The target is the transcription-repair coupling factor from Chitinophagaceae, a protein that links stalled transcription to DNA repair; the sequence used here may be only one domain of it. The binder is an antibody Fv, one heavy-chain and one light-chain variable domain. All structures and outcomes described here are computed; nothing has been measured in an assay.

Target sequence: MELKNSFVHHVYFWLKNPESKEDLQKLVEGLQVLSVVKEIKAFHIGKPAPTNREVIDSSYAVSWLNVFETEEDERIYQSHPLHLKFIADYSMLWQKVIVYDSLQF

Starting design, heavy-chain then light-chain: VH: QVQLQQSGAEVKKPGESLKISCKGSGYDFDTSKIGWVRQMPGKGLEWMGIISPKFGRSRYSPSFQGQVTISADKSISTAYMQWSSLKASDTAMYYCARYQVTVKKVDGEYTAEIEVIWGQGTMVTVSS VL: DIQMTQSPSTLSASVGDRVTITCRASQSIGILLAWYQQKPGKAPKLLIYQASKLESGVPSRFSGSESGTEFTLTISSLQPDDFATYYCQQFLIKPYTFGQGTKLEIK

Here is the predicted structure of the unmutated complex.
Amino acid sequence: MELKNSFVHHVYFWLKNPESKEDLQKLVEGLQVLSVVKEIKAFHIGKPAPTNREVIDSSYAVSWLNVFETEEDERIYQSHPLHLKFIADYSMLWQKVIVYDSLQF
Amino acid sequence: QVQLQQSGAEVKKPGESLKISCKGSGYDFDTSKIGWVRQMPGKGLEWMGIISPKFGRSRYSPSFQGQVTISADKSISTAYMQWSSLKASDTAMYYCARYQVTVKKVDGEYTAEIEVIWGQGTMVTVSS
Amino acid sequence: DIQMTQSPSTLSASVGDRVTITCRASQSIGILLAWYQQKPGKAPKLLIYQASKLESGVPSRFSGSESGTEFTLTISSLQPDDFATYYCQQFLIKPYTFGQGTKLEIK
Repeated sequence: MELKNSFVHHVYFWLKNPESKEDLQKLVEGLQVLSVVKEIKAFHIGKPAPTNREVIDSSYAVSWLNVFETEEDERIYQSHPLHLKFIADYSMLWQKVIVYDSLQF
Repeated sequence: QVQLQQSGAEVKKPGESLKISCKGSGYDFDTSKIGWVRQMPGKGLEWMGIISPKFGRSRYSPSFQGQVTISADKSISTAYMQWSSLKASDTAMYYCARYQVTVKKVDGEYTAEIEVIWGQGTMVTVSS
Repeated sequence: DIQMTQSPSTLSASVGDRVTITCRASQSIGILLAWYQQKPGKAPKLLIYQASKLESGVPSRFSGSESGTEFTLTISSLQPDDFATYYCQQFLIKPYTFGQGTKLEIK
């Protein structure tokens, strides 16, 4: 089924301590709380799949995929109290993030 | 009453080590983060770094990475900043600050409140 | 890193004046901005958080607003107690950078 009239917000996290199972679990728990924001129409919290082709970047720790109905809903998400709390509590766990935002053609 | 009490003023020579402290009281130390801010004489505020006592993790401004060590001892509700070898350019006021984000839900609406509580400052003077 | 450009550096005004202080972020920070007041020899005091929300106990003559990456602190009618240095700080991405400060002086 095609995602129609959507804004896709996809975040990849690299942990500061990539071998820490504890830090990985904490980040996933934070995202599970964040996932209840009502503007999020659909989400996926993932780990690198066991795929191995040259074009695959599996170096990240966590994939955080979000589908919003509109760009405005994504802006509401960014300022949402749960998002503020998530950043405040968990952002010291990651080294970097990469964000891909996309609109439907 | 939430308070941050910083250690007293220090007068040091270049090359000496120093560890200054920031003791929290009136709250659960593990639930907050402690940040450090430098203010050189007559200058503005510079964010240096932050520690989460709960996670035992710290993050530094690039300008201060490798220059200082930020740490915490949860058993005595105290955060620290430490220099292994002071320079005259380290002369400044150093503040600790407690950052707390609280979220509550009322009638289906989420709200956030941010508290920032500052210590009184520790003056560090480094001169030969 | 996110740069916070604060203007003006110095502002002279009289009691009763309406003043504005501006902070511009080098990239979008949403509403993750705070305003502080600092008096000589004292720690900074939080005035405004989330760009526009007034901290408890802060007089209502202080207000904050935002438009895109520009943030404004407004004092609607200056009082003698308001002559101080003001800073903005962003909270989106570490390092949580401050603006350079605005010294508000009595005219």

Residues are numbered sequentially along each chain, not by an antibody scheme. The site on the target is mostly helical, running from around Gln78 to Leu93, with Asp23 and Lys26 alongside. It mixes nonpolar side chains (Pro81, Leu82, Leu84, Met92, Leu93) with charged ones (Lys85 and Asp89, besides Asp23 and Lys26). The starting design meets it mainly through the heavy-chain. Phe55 lies against the target's Lys26, Tyr90, Met92 and Leu93, Arg57 forms a salt bridge with Asp23, and the third heavy-chain loop covers Pro81, Leu82, Lys85 and Ala88. Each design below changes the template, meaning the best design so far.

The first design carries heavy-chain p.Ser52Lys, in the second heavy-chain loop. For binding to the target, p.Ser52Lys is predicted to be harmful. In the template, Ser52 is a small residue resting against the target's Met92. The model does not place Lys52 with confidence, so its new contacts cannot be read. A plausible reason is that a long, charged side chain suits nonpolar Met92 poorly. The template stays as it is.

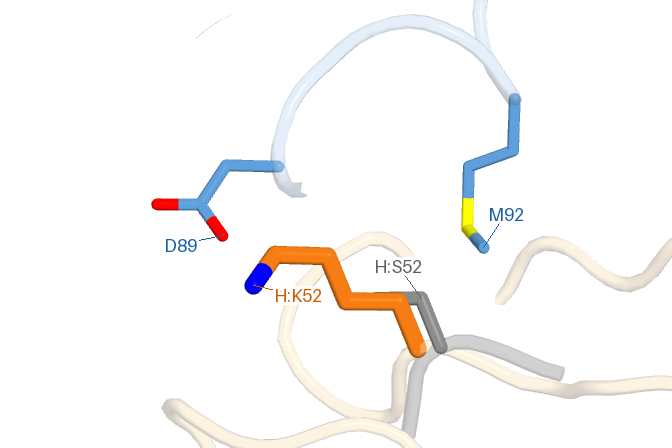
Heavy-chain p.Ser52Lys near the target's Asp89 and Met92, with the old side chain in gray, the new one in orange and the target's residues in blue. Throughout, dashed lines are the polar contacts of just the one model drawn; only those that persist from model to model count as bonds in the text.

The next design pairs heavy-chain p.Ser58Tyr with light-chain p.Ile31Asn. Engagement of the target by the p.Ser58Tyr, p.Ile31Asn variant is predicted to wane sharply. Before the change, heavy-chain Ser58 only grazes the target's Lys16, while light-chain Ile31 sits against Ser79. Neither replacement gets a reliable position. Asn31 gives up nonpolar surface, which may contribute, but the two mutations are not separated. The template is kept.

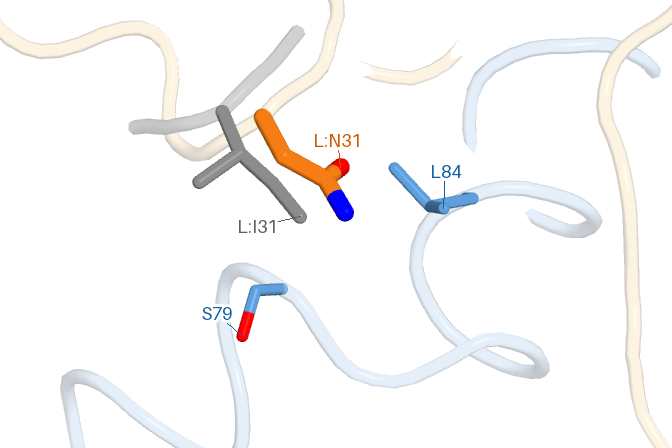
Light-chain p.Ile31Asn laid onto the earlier design's pose, beside the target's Ser79 and Leu84.

Heavy-chain p.Phe55Arg comes next, at the center of the second heavy-chain loop. Next to the template, the p.Phe55Arg variant is predicted to bind the target much worse. Phe55 touches four target residues, Lys26, Tyr90, Met92 and Leu93, and the model finds no dependable placement for Arg55. The likely problem is charge: arginine brings a second positive group toward Lys26 and gives up a nonpolar surface that suits Met92 and Leu93. The template does not change.

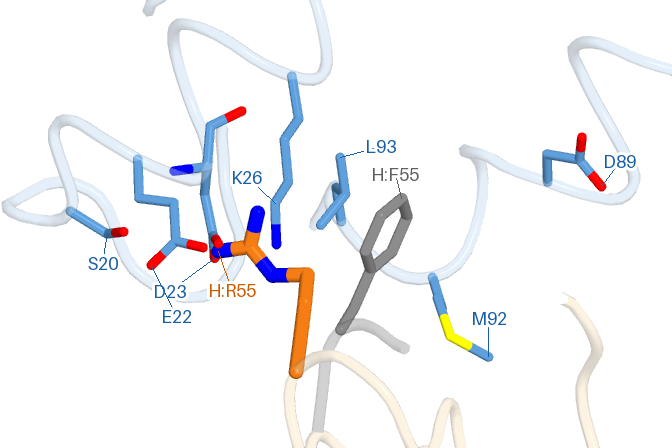
Heavy-chain p.Phe55Arg laid onto the earlier design's pose, among target residues including Lys26, Met92 and Leu93.

Heavy-chain p.Lys33Ile alters the first heavy-chain loop. Here's the takeaway for p.Lys33Ile: binding is predicted to hold about steady. That is surprising from the contacts. Lys33 hydrogen-bonds to the backbone of the target's Ala88, forms a salt bridge with Asp89 and lies along Met92, whereas Ile33 merely grazes Ala88. Heavy-chain Arg59 also loses its hydrogen bond to the backbone of Met92. The contacts do not explain why so much can go at so little predicted cost. With no gain, the template stays.

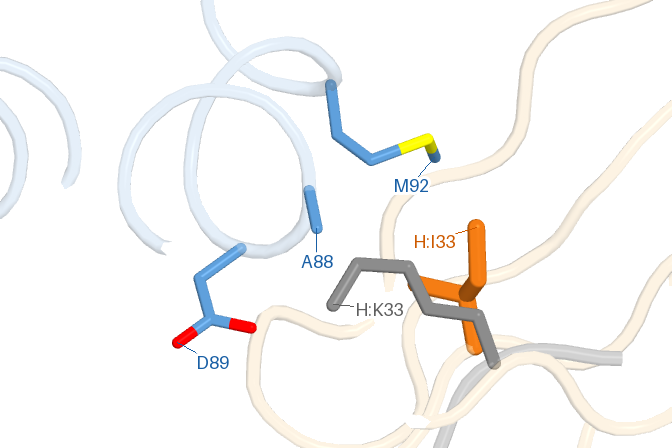
Heavy-chain p.Lys33Ile facing the target's Ala88, Asp89 and Met92.

Another pair follows: heavy-chain p.Ile50Val and light-chain p.Ile31Tyr. The p.Ile50Val, p.Ile31Tyr mutant should, by prediction, bind the target less avidly than the template. Locally, both positions seem to gain. Val50 rests on the target's Met92, which Ile50 only skims, and Tyr31 hydrogen-bonds to the backbone of Ser79 and reaches Leu84. Elsewhere, heavy-chain Phe55 loses Leu93 and light-chain Gln50 loses Leu84. Those losses may outweigh the gains, though neither mutation can be blamed alone. The template remains.

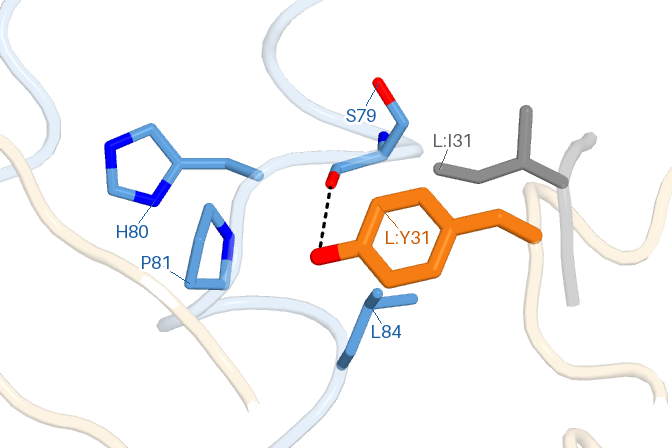
Light-chain p.Ile31Tyr near the target's Ser79, His80, Pro81 and Leu84.

The third heavy-chain loop now takes two mutations, p.Gln100Val and p.Ala112Met. For binding to the target, p.Gln100Val with p.Ala112Met is predicted to be very harmful. In the template, Gln100 just reaches the target's Lys85, and Ala112 nestles against Pro81. Neither new side chain is placed with confidence. Methionine is much larger than alanine and may not fit at Pro81, but the pair leaves that unproven. The template is unchanged.

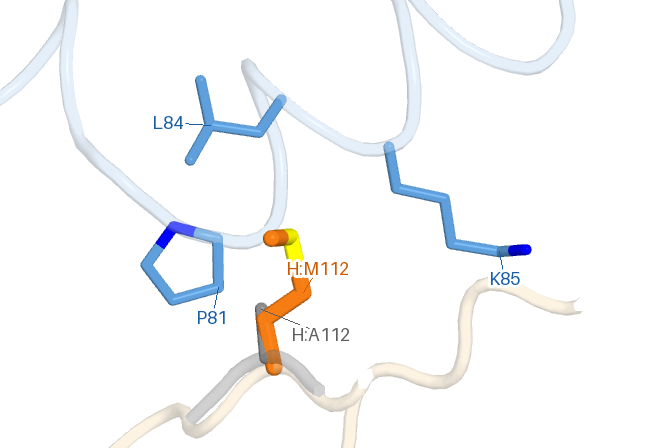
Heavy-chain p.Ala112Met beside the target's Pro81, Leu84 and Lys85.

Heavy-chain p.Gln100Tyr tests position 100 alone. Engagement of the target by the p.Gln100Tyr variant is predicted to wane. The slight contact between Gln100 and the target's Lys85 is replaced by a tyrosine whose position the model cannot settle. The bulk of the aromatic ring may be hard to accommodate here, though without a clear pose this is only a guess. The template still stands.

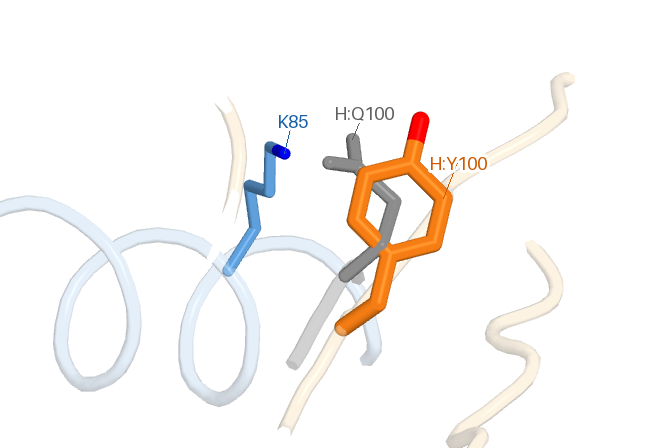
Heavy-chain p.Gln100Tyr next to the target's Lys85.

The same position then receives an acid, heavy-chain p.Gln100Glu. Next to the template, the p.Gln100Glu variant is predicted to bind the target better. Glu100 forms a salt bridge with the target's Lys85, where Gln100 has only a marginal contact. Opposite charges probably account for much of the gain. Neighboring Val101 also reaches Leu84, while Lys33 loses its hydrogen bond to the backbone of Ala88. Glu100 is carried forward in the new template.

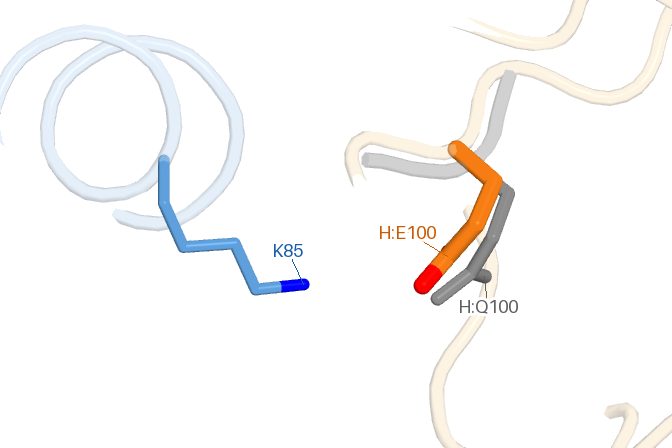
Heavy-chain p.Gln100Glu facing the target's Lys85.

Heavy-chain p.Phe55Leu returns to the second loop. Here's the takeaway for p.Phe55Leu: binding is predicted to improve. Leu55 keeps the target's Lys26, Met92 and Leu93 but gives up Tyr90. Around it, the backbone of heavy-chain Lys54 hydrogen-bonds to Lys26 and Arg57 touches Asn17, while light-chain Ile31 loses Ser79. The smaller nonpolar side chain may let the loop settle better, an inference from those new neighboring contacts. Leu55 joins the template.

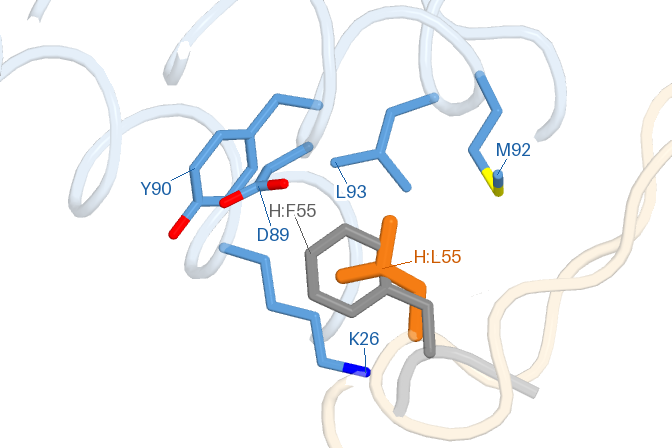
Heavy-chain p.Phe55Leu among target residues including Lys26, Tyr90, Met92 and Leu93.

Next come heavy-chain p.Val101Ile and light-chain p.Lys94Tyr. The p.Val101Ile, p.Lys94Tyr mutant should, by prediction, bind the target more avidly than the template. Val101 touches the target's Lys85 and Ala88 and hydrogen-bonds to Lys85 through its own backbone. Ile101 keeps all of this and adds Leu84, as its extra carbon might allow. Light-chain Lys94 trades a hydrogen bond with Ser91 for one from Tyr94 to the backbone of Ala88, and stays against Met92. Heavy-chain Val103 gains Leu82, and Arg57 loses Asn17. The credit is shared, and both mutations enter the template.

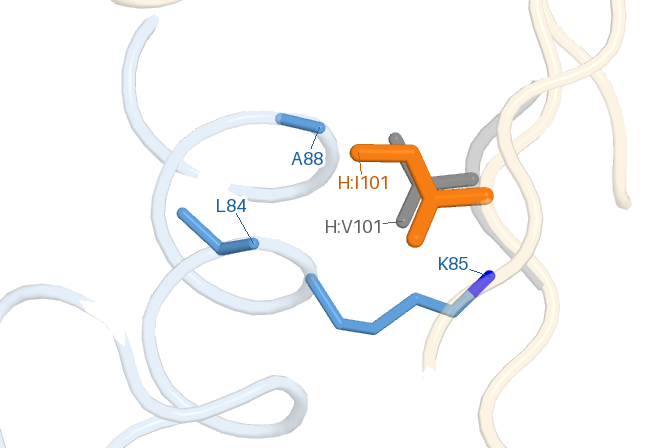
Heavy-chain p.Val101Ile against the target's Leu84, Lys85 and Ala88.

Two light-chain mutations follow, p.Tyr94Lys and p.Tyr96Lys. For binding to the target, p.Tyr94Lys with p.Tyr96Lys is predicted to be harmful. Lys94 restores the hydrogen bond to the target's Ser91 and keeps Met92, but loses the one to the backbone of Ala88. Tyr96 has a faint contact with Ala88, and Lys96 has none that lasts. Losing aromatic surface may hurt, but the share of each mutation is unknown. The template keeps both tyrosines.

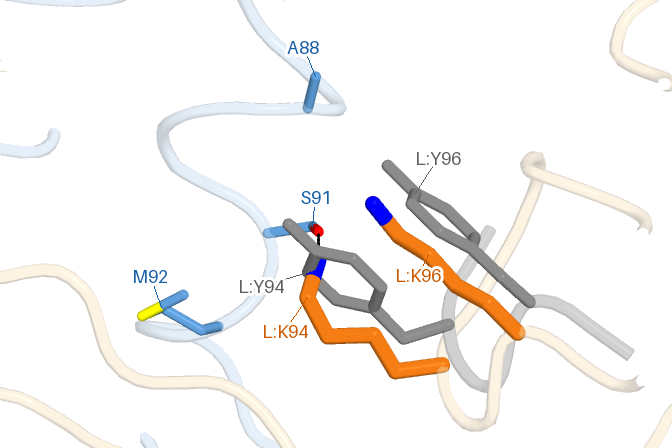
Light-chain p.Tyr94Lys and p.Tyr96Lys near the target's Ala88, Ser91 and Met92.

The next pair is heavy-chain p.Ser32Gly and light-chain p.Gly30Tyr, at two positions without steady target contact in the template. Engagement of the target by the p.Ser32Gly, p.Gly30Tyr variant is predicted to intensify. Gly32 still touches nothing, but Tyr30 lies against the target's Gln78 and hydrogen-bonds to it. Tyrosine offers both ring surface and a polar group, which may explain part of the gain. Light-chain Leu92 also meets Ile87. Lys33 exchanges its salt bridge with Asp89 for a hydrogen bond to the backbone of Ala88, Tyr94 loses its own bond there, and Glu100 now sits near like-charged Asp89. Both mutations are carried forward, with the credit undivided.

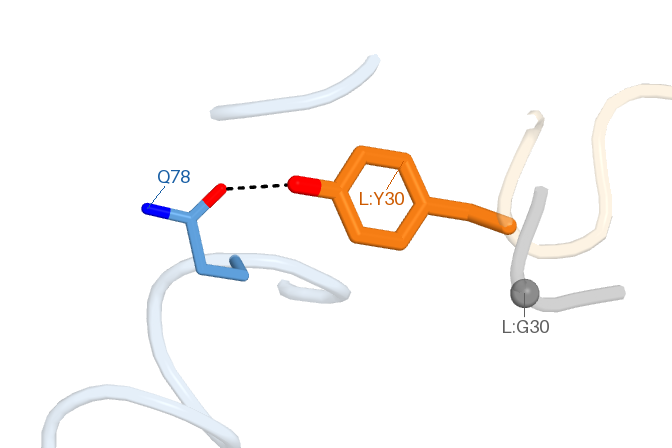
Light-chain p.Gly30Tyr beside the target's Gln78.

Heavy-chain p.Ser52Val revisits position 52. Next to the template, the p.Ser52Val variant is predicted to bind the target worse. Val52 still touches the target's Met92, as Ser52 does, but heavy-chain Lys33 no longer does. The bulkier side chain may crowd this spot. Ser52 stays in the template.

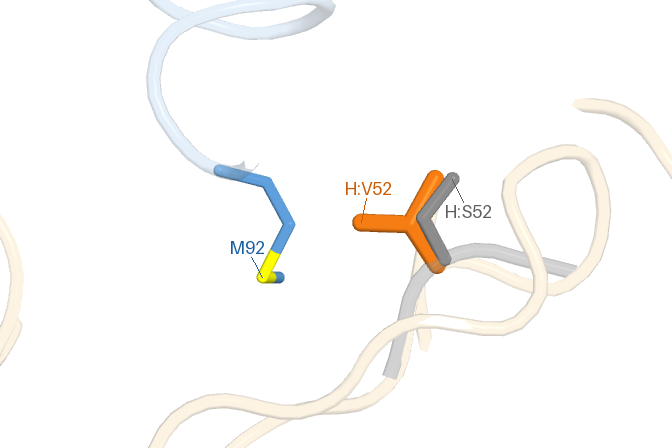
Heavy-chain p.Ser52Val against the target's Met92.

Light-chain p.Leu32Met changes the first light-chain loop. Here's the takeaway for p.Leu32Met: binding is predicted to hold about steady. Both side chains rest on the target's Leu84, and Tyr30 additionally meets Ser79. Leucine and methionine are both nonpolar and similar in size, which fits the small effect. The template keeps Leu32.

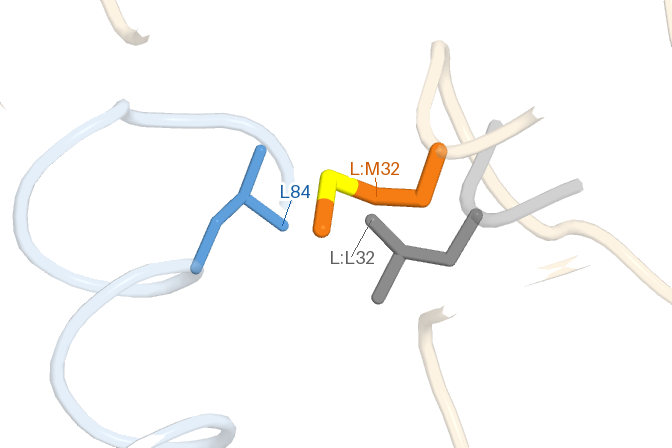
Light-chain p.Leu32Met at the target's Leu84.

Heavy-chain p.Leu55Tyr puts an aromatic residue back at position 55. The p.Leu55Tyr mutant should, by prediction, bind the target less avidly than the template. Leu55 here touches the target's Lys26, Tyr90, Met92 and Leu93; Tyr55 holds only Lys26. Val103 also loses Leu82. The lost nonpolar contact is the likely cause, and Leu55 remains.

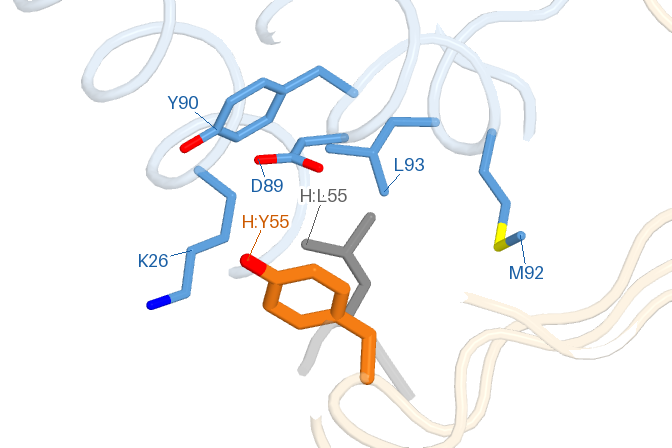
Heavy-chain p.Leu55Tyr among target residues including Lys26, Tyr90, Met92 and Leu93.

The best design overall is therefore the template that carries heavy-chain Gly32, Leu55, Glu100 and Ile101 with light-chain Tyr30 and Tyr94. It is predicted to bind far better than the starting design, and its modelled interface is confident.

Final design, heavy-chain then light-chain: VH: QVQLQQSGAEVKKPGESLKISCKGSGYDFDTGKIGWVRQMPGKGLEWMGIISPKLGRSRYSPSFQGQVTISADKSISTAYMQWSSLKASDTAMYYCARYEITVKKVDGEYTAEIEVIWGQGTMVTVSS VL: DIQMTQSPSTLSASVGDRVTITCRASQSIYILLAWYQQKPGKAPKLLIYQASKLESGVPSRFSGSESGTEFTLTISSLQPDDFATYYCQQFLIYPYTFGQGTKLEIK

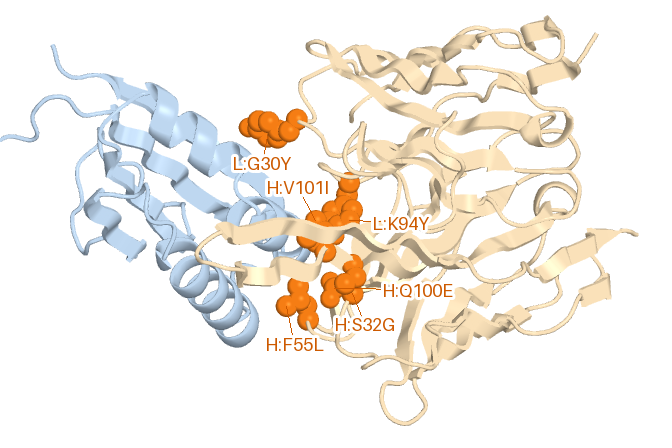
The whole final complex, with the target in pale blue, the binder in pale orange and the side chains that differ from the start as orange spheres.

For this target, the predictions favor a heavy-chain that does most of the work. Position 55 wants a compact nonpolar side chain against Met92 and Leu93: leucine is predicted to beat phenylalanine and tyrosine, and arginine fares very badly beside Lys26. Position 100 wants an acid for Lys85; tyrosine is predicted to be worse there, as is valine, though valine is tested only together with p.Ala112Met. Position 52 is best left small, since lysine and valine both lose ground against Met92. Isoleucine at 101 is a sensible choice over Leu84, Lys85 and Ala88, but its gain is shared with light-chain Tyr94. Position 33 tolerates the loss of its lysine in the starting design, so its polar contacts look less essential than they appear.

On the light-chain, tyrosines at 30 and 94 are favored, for Gln78 and Met92 respectively, although each is tested only alongside another mutation. Position 32 needs a nonpolar side chain on Leu84, and leucine or methionine serves. Replacing Ile31, or enlarging heavy-chain Ala112, appears only in pairs predicted to do worse, so caution is wise at both. Heavy-chain Arg57, with its salt bridge to Asp23, and Tyr110, over His80, Pro81 and Leu82, are never varied; their contacts argue for keeping them, but their value is untested. Above all, avoid placing positive charge near Lys26, or bulk where a small residue already fits.